# Fitting an antibody to the small subunit of exodeoxyribonuclease 7

A helical surface crowded with glutamate and aspartate poses a chemical problem: covering a charge strips away its water, a cost that new interactions must repay. On the small subunit of exodeoxyribonuclease 7, those acids lay among lysines and nonpolar side chains. Nothing here was measured in a lab; structures and outcomes alike were computed.

Target: MGKTKEDISFEEAMKQLEEMVDSLESGALGLEESLEAFEKGMSLVRVCQKKLEDAETKIAQLIETKEGRLVTESFRIGDES

Starting antibody Fv: VH: EVQLVESGGGLVQPGGSLRLSCAASGFPLNYNPVHWVRQAPGKGLEWVASISARRGYIYYADSVKGRFTISADTSKNTAYLQMNSLRAEDTAVYYCARQTFFLGLAYWGQGTLVTVSS VL: DIQMTQSPSSLSASVGDRVTITCRASQSIDTYLAWYQQKPGKAPKLLIYSASRLRSGVPSRFSGSRSGTDFTLTISSLQPEDFATYYCQQSLESTWTFGQGTKVEIK

Numbering runs sequentially along each chain, without an antibody scheme. Binder residues carry VH or VL, and unprefixed residues are the target's.

Initially, the binder's CDR-H2 loop faced K15, E18, D22 and E25, while CDR-H3 reached Q16, E19, M20, E36 and A37. VL met the N-terminal region and E36.

## VH T100V and VL L92R

These mutations tightened the predicted grip, and both entered the working design. VH T100, in CDR-H3, had lacked a steady contact, whereas valine, similar in shape but nonpolar, settled against A28 and L29. In CDR-L3, VL R92 kept leucine's contact with I8, gave up D7 and hydrogen-bonded to the E6 backbone. The pose also shifted, so neither mutation could be credited alone.

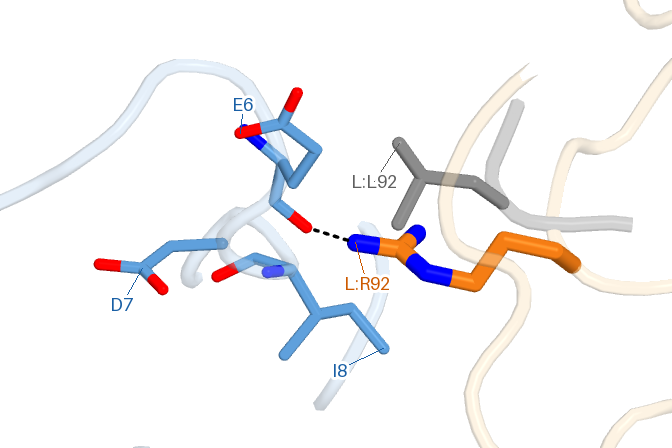
VL L92R near target E6, D7 and I8, with the old side chain gray, the new one orange and target residues blue. Here and below, any dashes link polar atoms that lie close in one sampled model; a bond that most other predictions lack is treated as absent in the text.

## VH R55K and VH F101Y

Against the working design, this variant was computed to be far worse. VH R55 had formed salt bridges with E18 and D22, and VH F101 had nestled against residues including M20, A37 and L44. Lysine's shorter reach or a buried tyrosine hydroxyl may have hurt, but no reliable pose emerged.

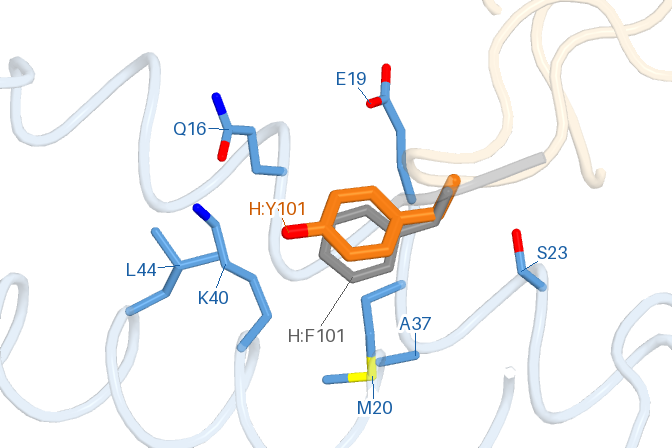
VH F101Y near target M20, A37, K40 and L44.

## VH Y57D and VL R92I

Calculations indicated that this pair strongly disfavored complex formation, leaving the binder's placement uncertain. VH Y57 had lain against K15 and hydrogen-bonded to E18, which aspartate could repel. Isoleucine's side chain could not reproduce the hydrogen bond from VL R92 to E6.

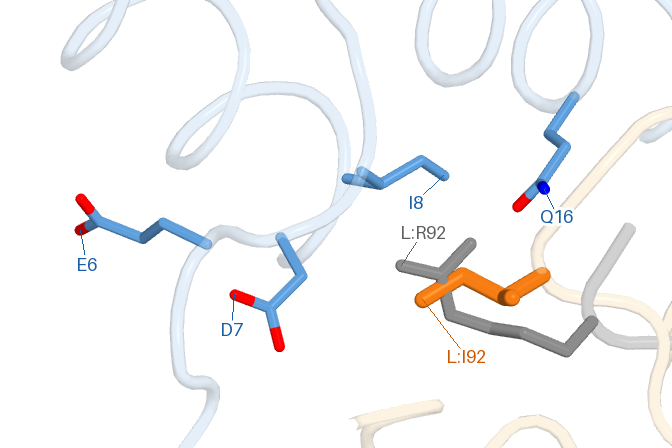
VL R92I near target E6, D7, I8 and Q16.

## VL D30A and VL Y32F

Introducing these CDR-L1 mutations sharply lowered predicted binding. VL D30 had formed a salt bridge with K40, and VL Y32 had hydrogen-bonded to Q16 and K40. Removing both polar groups plausibly caused the loss, although the new contacts could not be established.

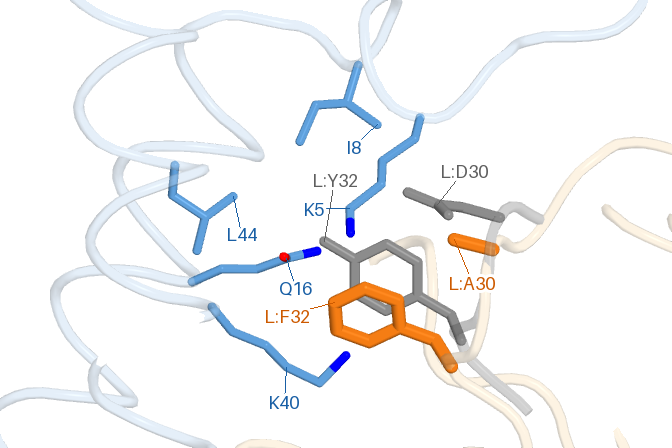
VL D30A and VL Y32F near target Q16 and K40.

## VH R98Y and VH V100F

This variant was expected to bind far less tightly than the working design. VH R98 had only grazed S26 and A28, while VH V100 had fitted against A28 and L29. Aromatic rings may have crowded CDR-H3, an inference with no dependable structure behind it.

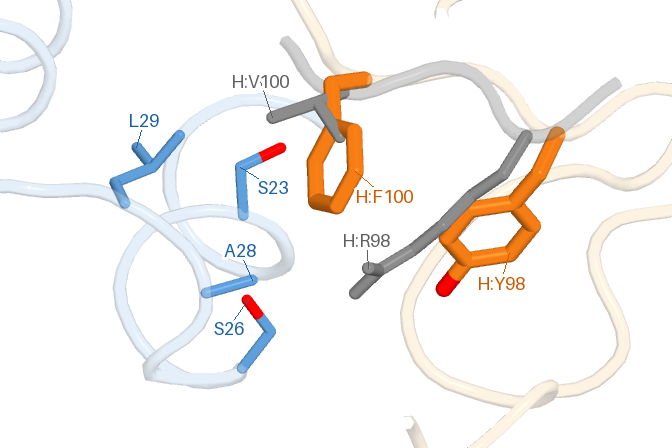
VH R98Y and VH V100F near target S26, A28 and L29.

## VH N32Q and VH P33D

In the model, this CDR-H1 variant seemed to bind much more weakly and had no convincing pose. VH N32 had hydrogen-bonded to S23, and VH P33 had rested on E19. The longer amide may have fitted poorly, and aspartate risked repelling E19.

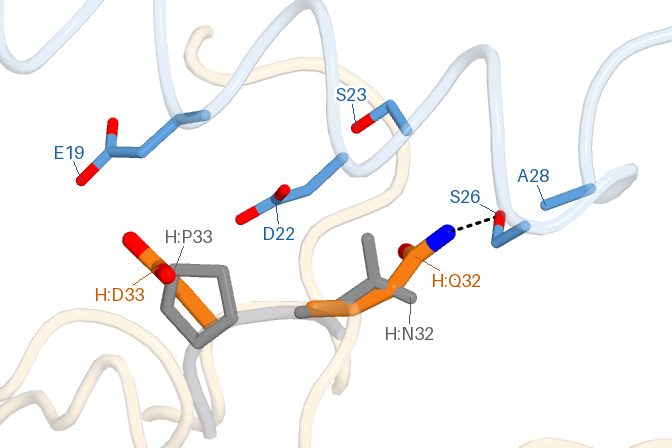
VH N32Q and VH P33D near target E19, D22 and S23.

## VH R54F and VL R92Y

These mutations greatly loosened the predicted grip. Phenylalanine could not replace the salt bridges from VH R54 to D22 and E25, and tyrosine may have lost the bond from VL R92 to the E6 backbone. The resulting geometry was too uncertain to interpret.

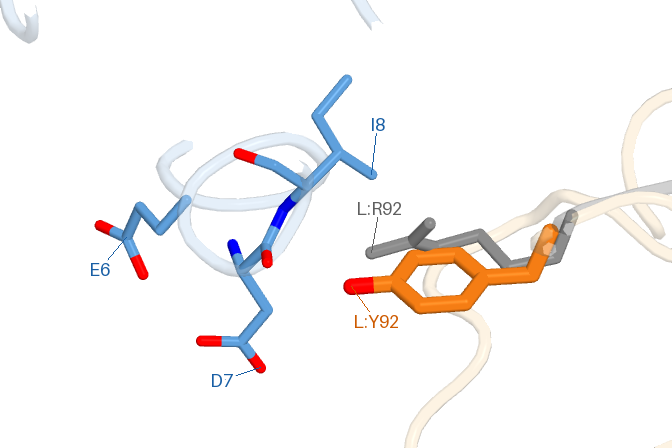
VL R92Y near target E6, D7 and I8.

## VH F102R and VL E93L

The computed comparison favored this variant, which became the working design. VH F102 had lain against E36, A37 and K40. Arginine instead formed salt bridges with E12 and E19 and touched Q16, despite the like charge of nearby K15. VL E93 had made no steady contact and leucine only brushed I8 and E12, though removing an acid there may also have helped. Elsewhere, VL T31 gained a hydrogen bond to K40, as did VL S50 to E36.

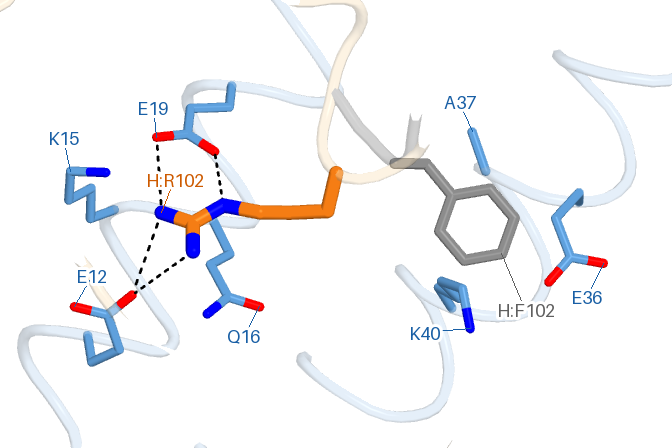
VH F102R near target E12, E19, E36 and K40.

## VH L103D and VL T31L

Calculations showed this pair heavily disfavoring the complex, with no trustworthy pose. VH L103 had leaned on E33 and K40, so aspartate probably brought a negative charge close to E33. Leucine also lacked the hydroxyl of VL T31, which had hydrogen-bonded to K40.

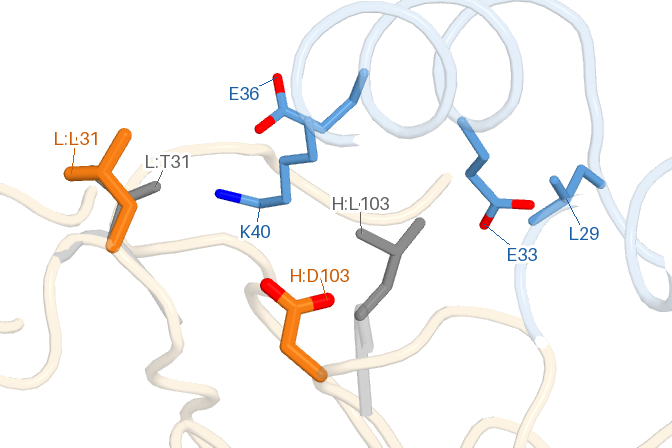
VH L103D and VL T31L, laid onto the earlier design's pose, near target L29, E33, E36 and K40.

## VH Y31S and VH R102P

Introducing these mutations raised predicted binding, and both were carried forward. VH Y31 had rested on D22 and S26, which serine merely skimmed. Proline gave up the salt bridges of VH R102 and lay against L29, E36, A37 and K40, while VH L103 regained contact with L29. A compact ring that restricts the backbone may have helped seat CDR-H3, although its effect was not isolated.

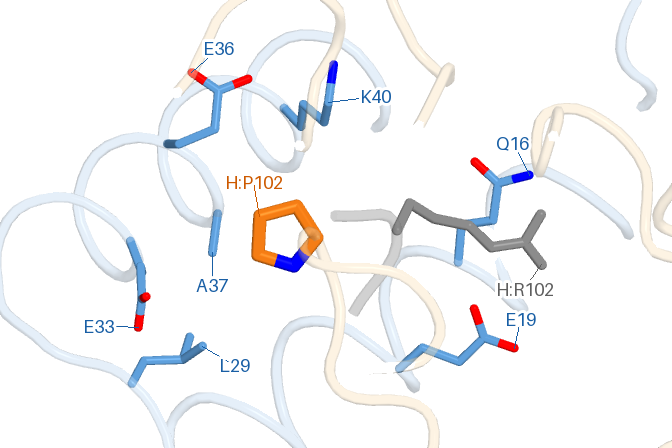
VH R102P near target E19, L29, E36, A37 and K40.

## VH F101I and VL S28T

This variant was expected to bind less tightly than the working design. Isoleucine kept the contacts of VH F101 with E19, M20 and S23 but lost A37 and K40, and neighboring binder residues let go of A28 and L29. VL S28 had only brushed E6 and threonine made no steady contact, so the missing ring was the likelier cause.

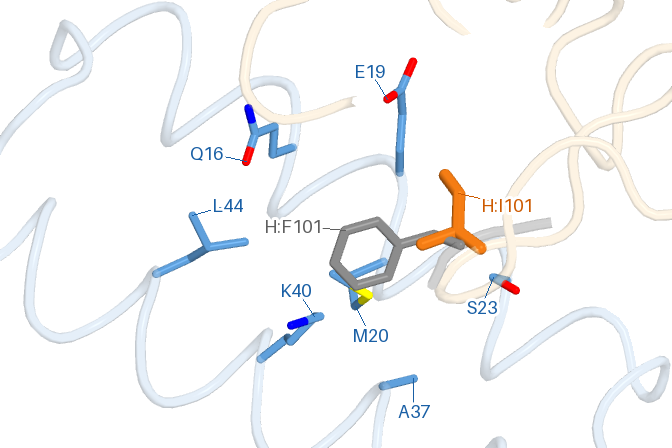
VH F101I near target E19, M20, A37 and K40.

## VL D30Q and VL S50W

Modelled binding appeared far weaker with this pair. VL D30 by then had no steady partner, and glutamine scarcely reached E6, D7 and I8. In CDR-L2, tryptophan pressed against E36 and K40 but lost serine's hydrogen bond to E36. VH P102 lost both those target residues and VL T31 its bond to K40, suggesting that the bulky ring displaced its neighbors.

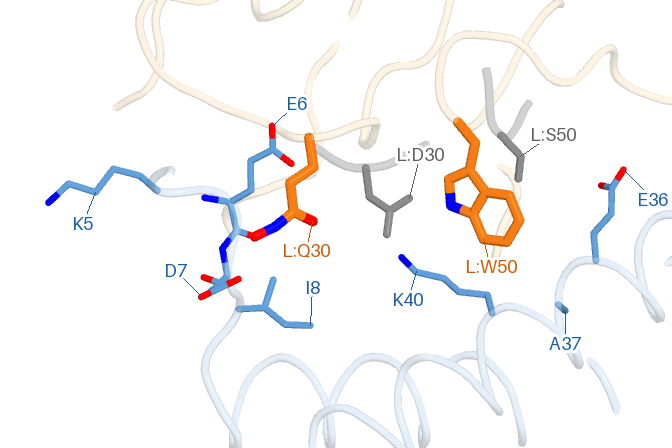
VL D30Q and VL S50W near target E6, D7, E36 and K40.

## VH Y59N and VL S56V

These mutations left the predicted grip about as it was and were not kept. Asparagine retained little of tyrosine's contact with K15, and VL position 56 grazed E33 either way. The K15 contact may have been dispensable, or offset by a new salt bridge from VL R92 to D7.

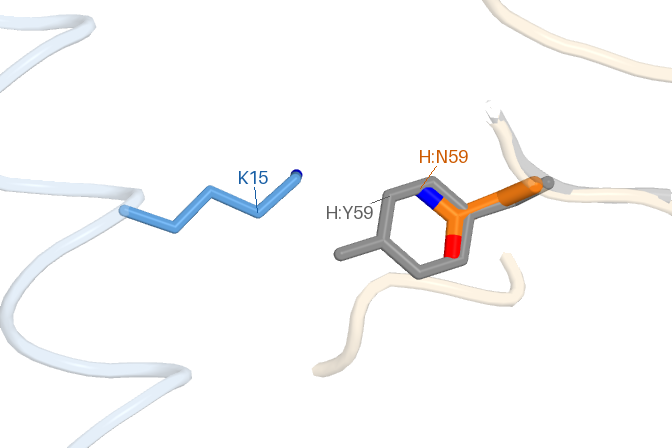
VH Y59N near target K15.

## VH R55N and VL T31Y

Compared with the working design, this variant was computed to be worse. Asparagine still touched E18 and hydrogen-bonded to D22, but arginine's salt bridges to both disappeared. Tyrosine reduced the hydrogen bond between VL T31 and K40 to a faint contact. Either loss could have contributed.

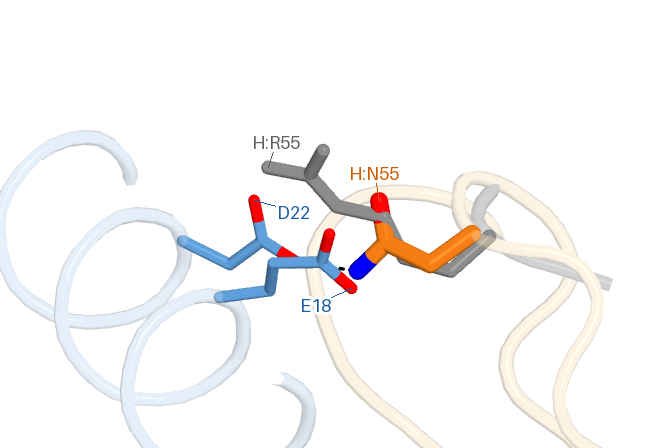
VH R55N near target E18 and D22.

## VH F101I and VL S28Y

Calculations indicated that these mutations disfavored complex formation. Isoleucine left phenylalanine's site around M20 and A37 for E33, and CDR-H3 again lost A28 and L29. VL Y28 rested on T4, where serine had brushed E6. The repeated decline pointed toward VH F101I, although VL position 28 changed both times.

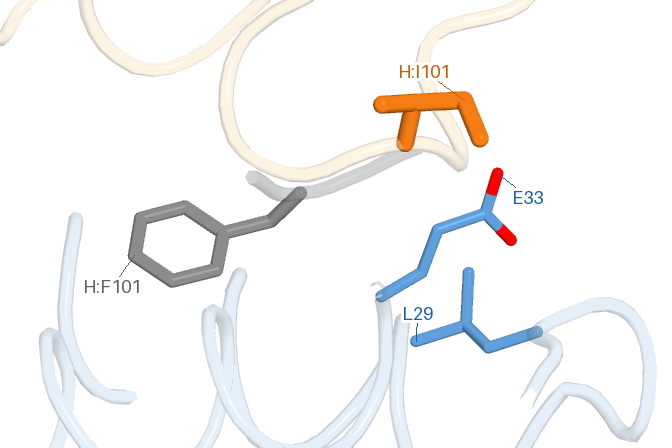
VH F101I, with the old binder laid onto the new pose, near target L29 and E33.

## VL S28K and VL D30W

Introducing this pair left predicted binding essentially intact, and the working design stood. The old residues had made little or no contact, and neither replacement found a steady partner, which probably explained the tolerance.

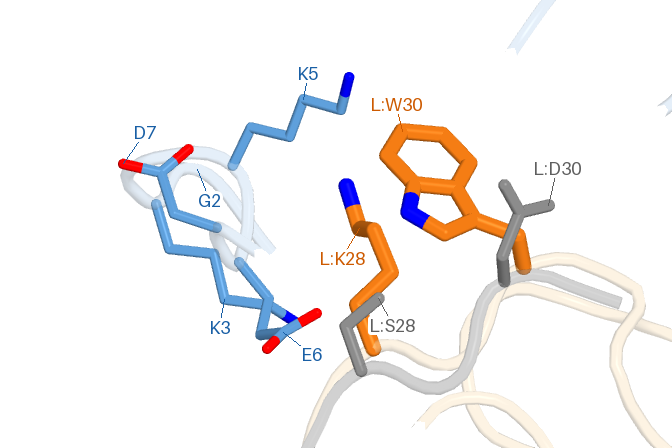
VL S28K and VL D30W near target K5, E6 and D7.

## VH R55F and VH L103F

This variant was expected to bind far less tightly. VH F55 lay against E18 and D22 without arginine's compensating charge. VH F103 gave up leucine's contacts with L29 and E33 and hardly reached K40, while VH P102 also lost L29. Both lost charge pairing and poorer fit may have mattered.

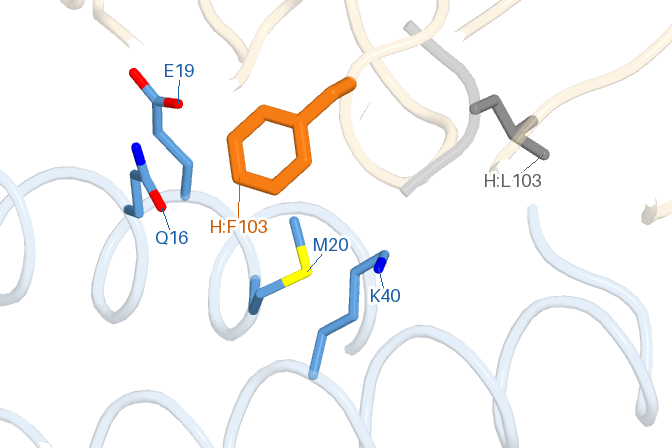
VH L103F, with the old binder laid onto the new pose, near target Q16, E19, M20 and K40.

## The final design and the target's preferences

The best design combined VH Y31S, VH T100V and VH F102P with VL L92R and VL E93L. It was predicted to bind far better than the start, through a confidently modelled interface.

Final sequence: VH: EVQLVESGGGLVQPGGSLRLSCAASGFPLNSNPVHWVRQAPGKGLEWVASISARRGYIYYADSVKGRFTISADTSKNTAYLQMNSLRAEDTAVYYCARQVFPLGLAYWGQGTLVTVSS VL: DIQMTQSPSSLSASVGDRVTITCRASQSIDTYLAWYQQKPGKAPKLLIYSASRLRSGVPSRFSGSRSGTDFTLTISSLQPEDFATYYCQQSRLSTWTFGQGTKVEIK

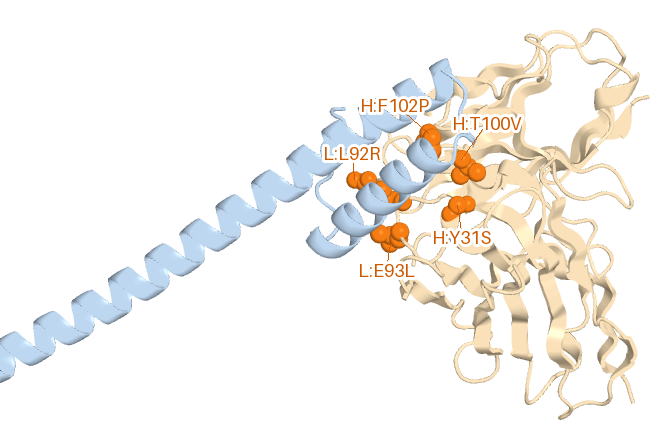
The final complex, with the target pale blue, the binder pale orange and side chains differing from the start as orange spheres.

Because mutations came in pairs, preferences at single positions remained inferences. The predictions favored a nonpolar CDR-H3, with VH V100, VH F101, VH P102 and VH L103 covering M20, A28, L29 and A37. Around it they favored arginines at VH 54 and 55 and tyrosine at VH 57, facing E18, D22 and E25. Hydroxyl-bearing VL T31, VL Y32 and VL S50 supplied hydrogen bonds to K40, Q16 and E36, respectively.

Peripheral VL positions 28, 30 and 56 and VH 59 tolerated some changes in the final design. The predictions disfavored variants that removed the CDR-H2 arginines, set aspartate beside target acids, replaced VH F101, or put large rings at VH 100, VH 103 or VL 50.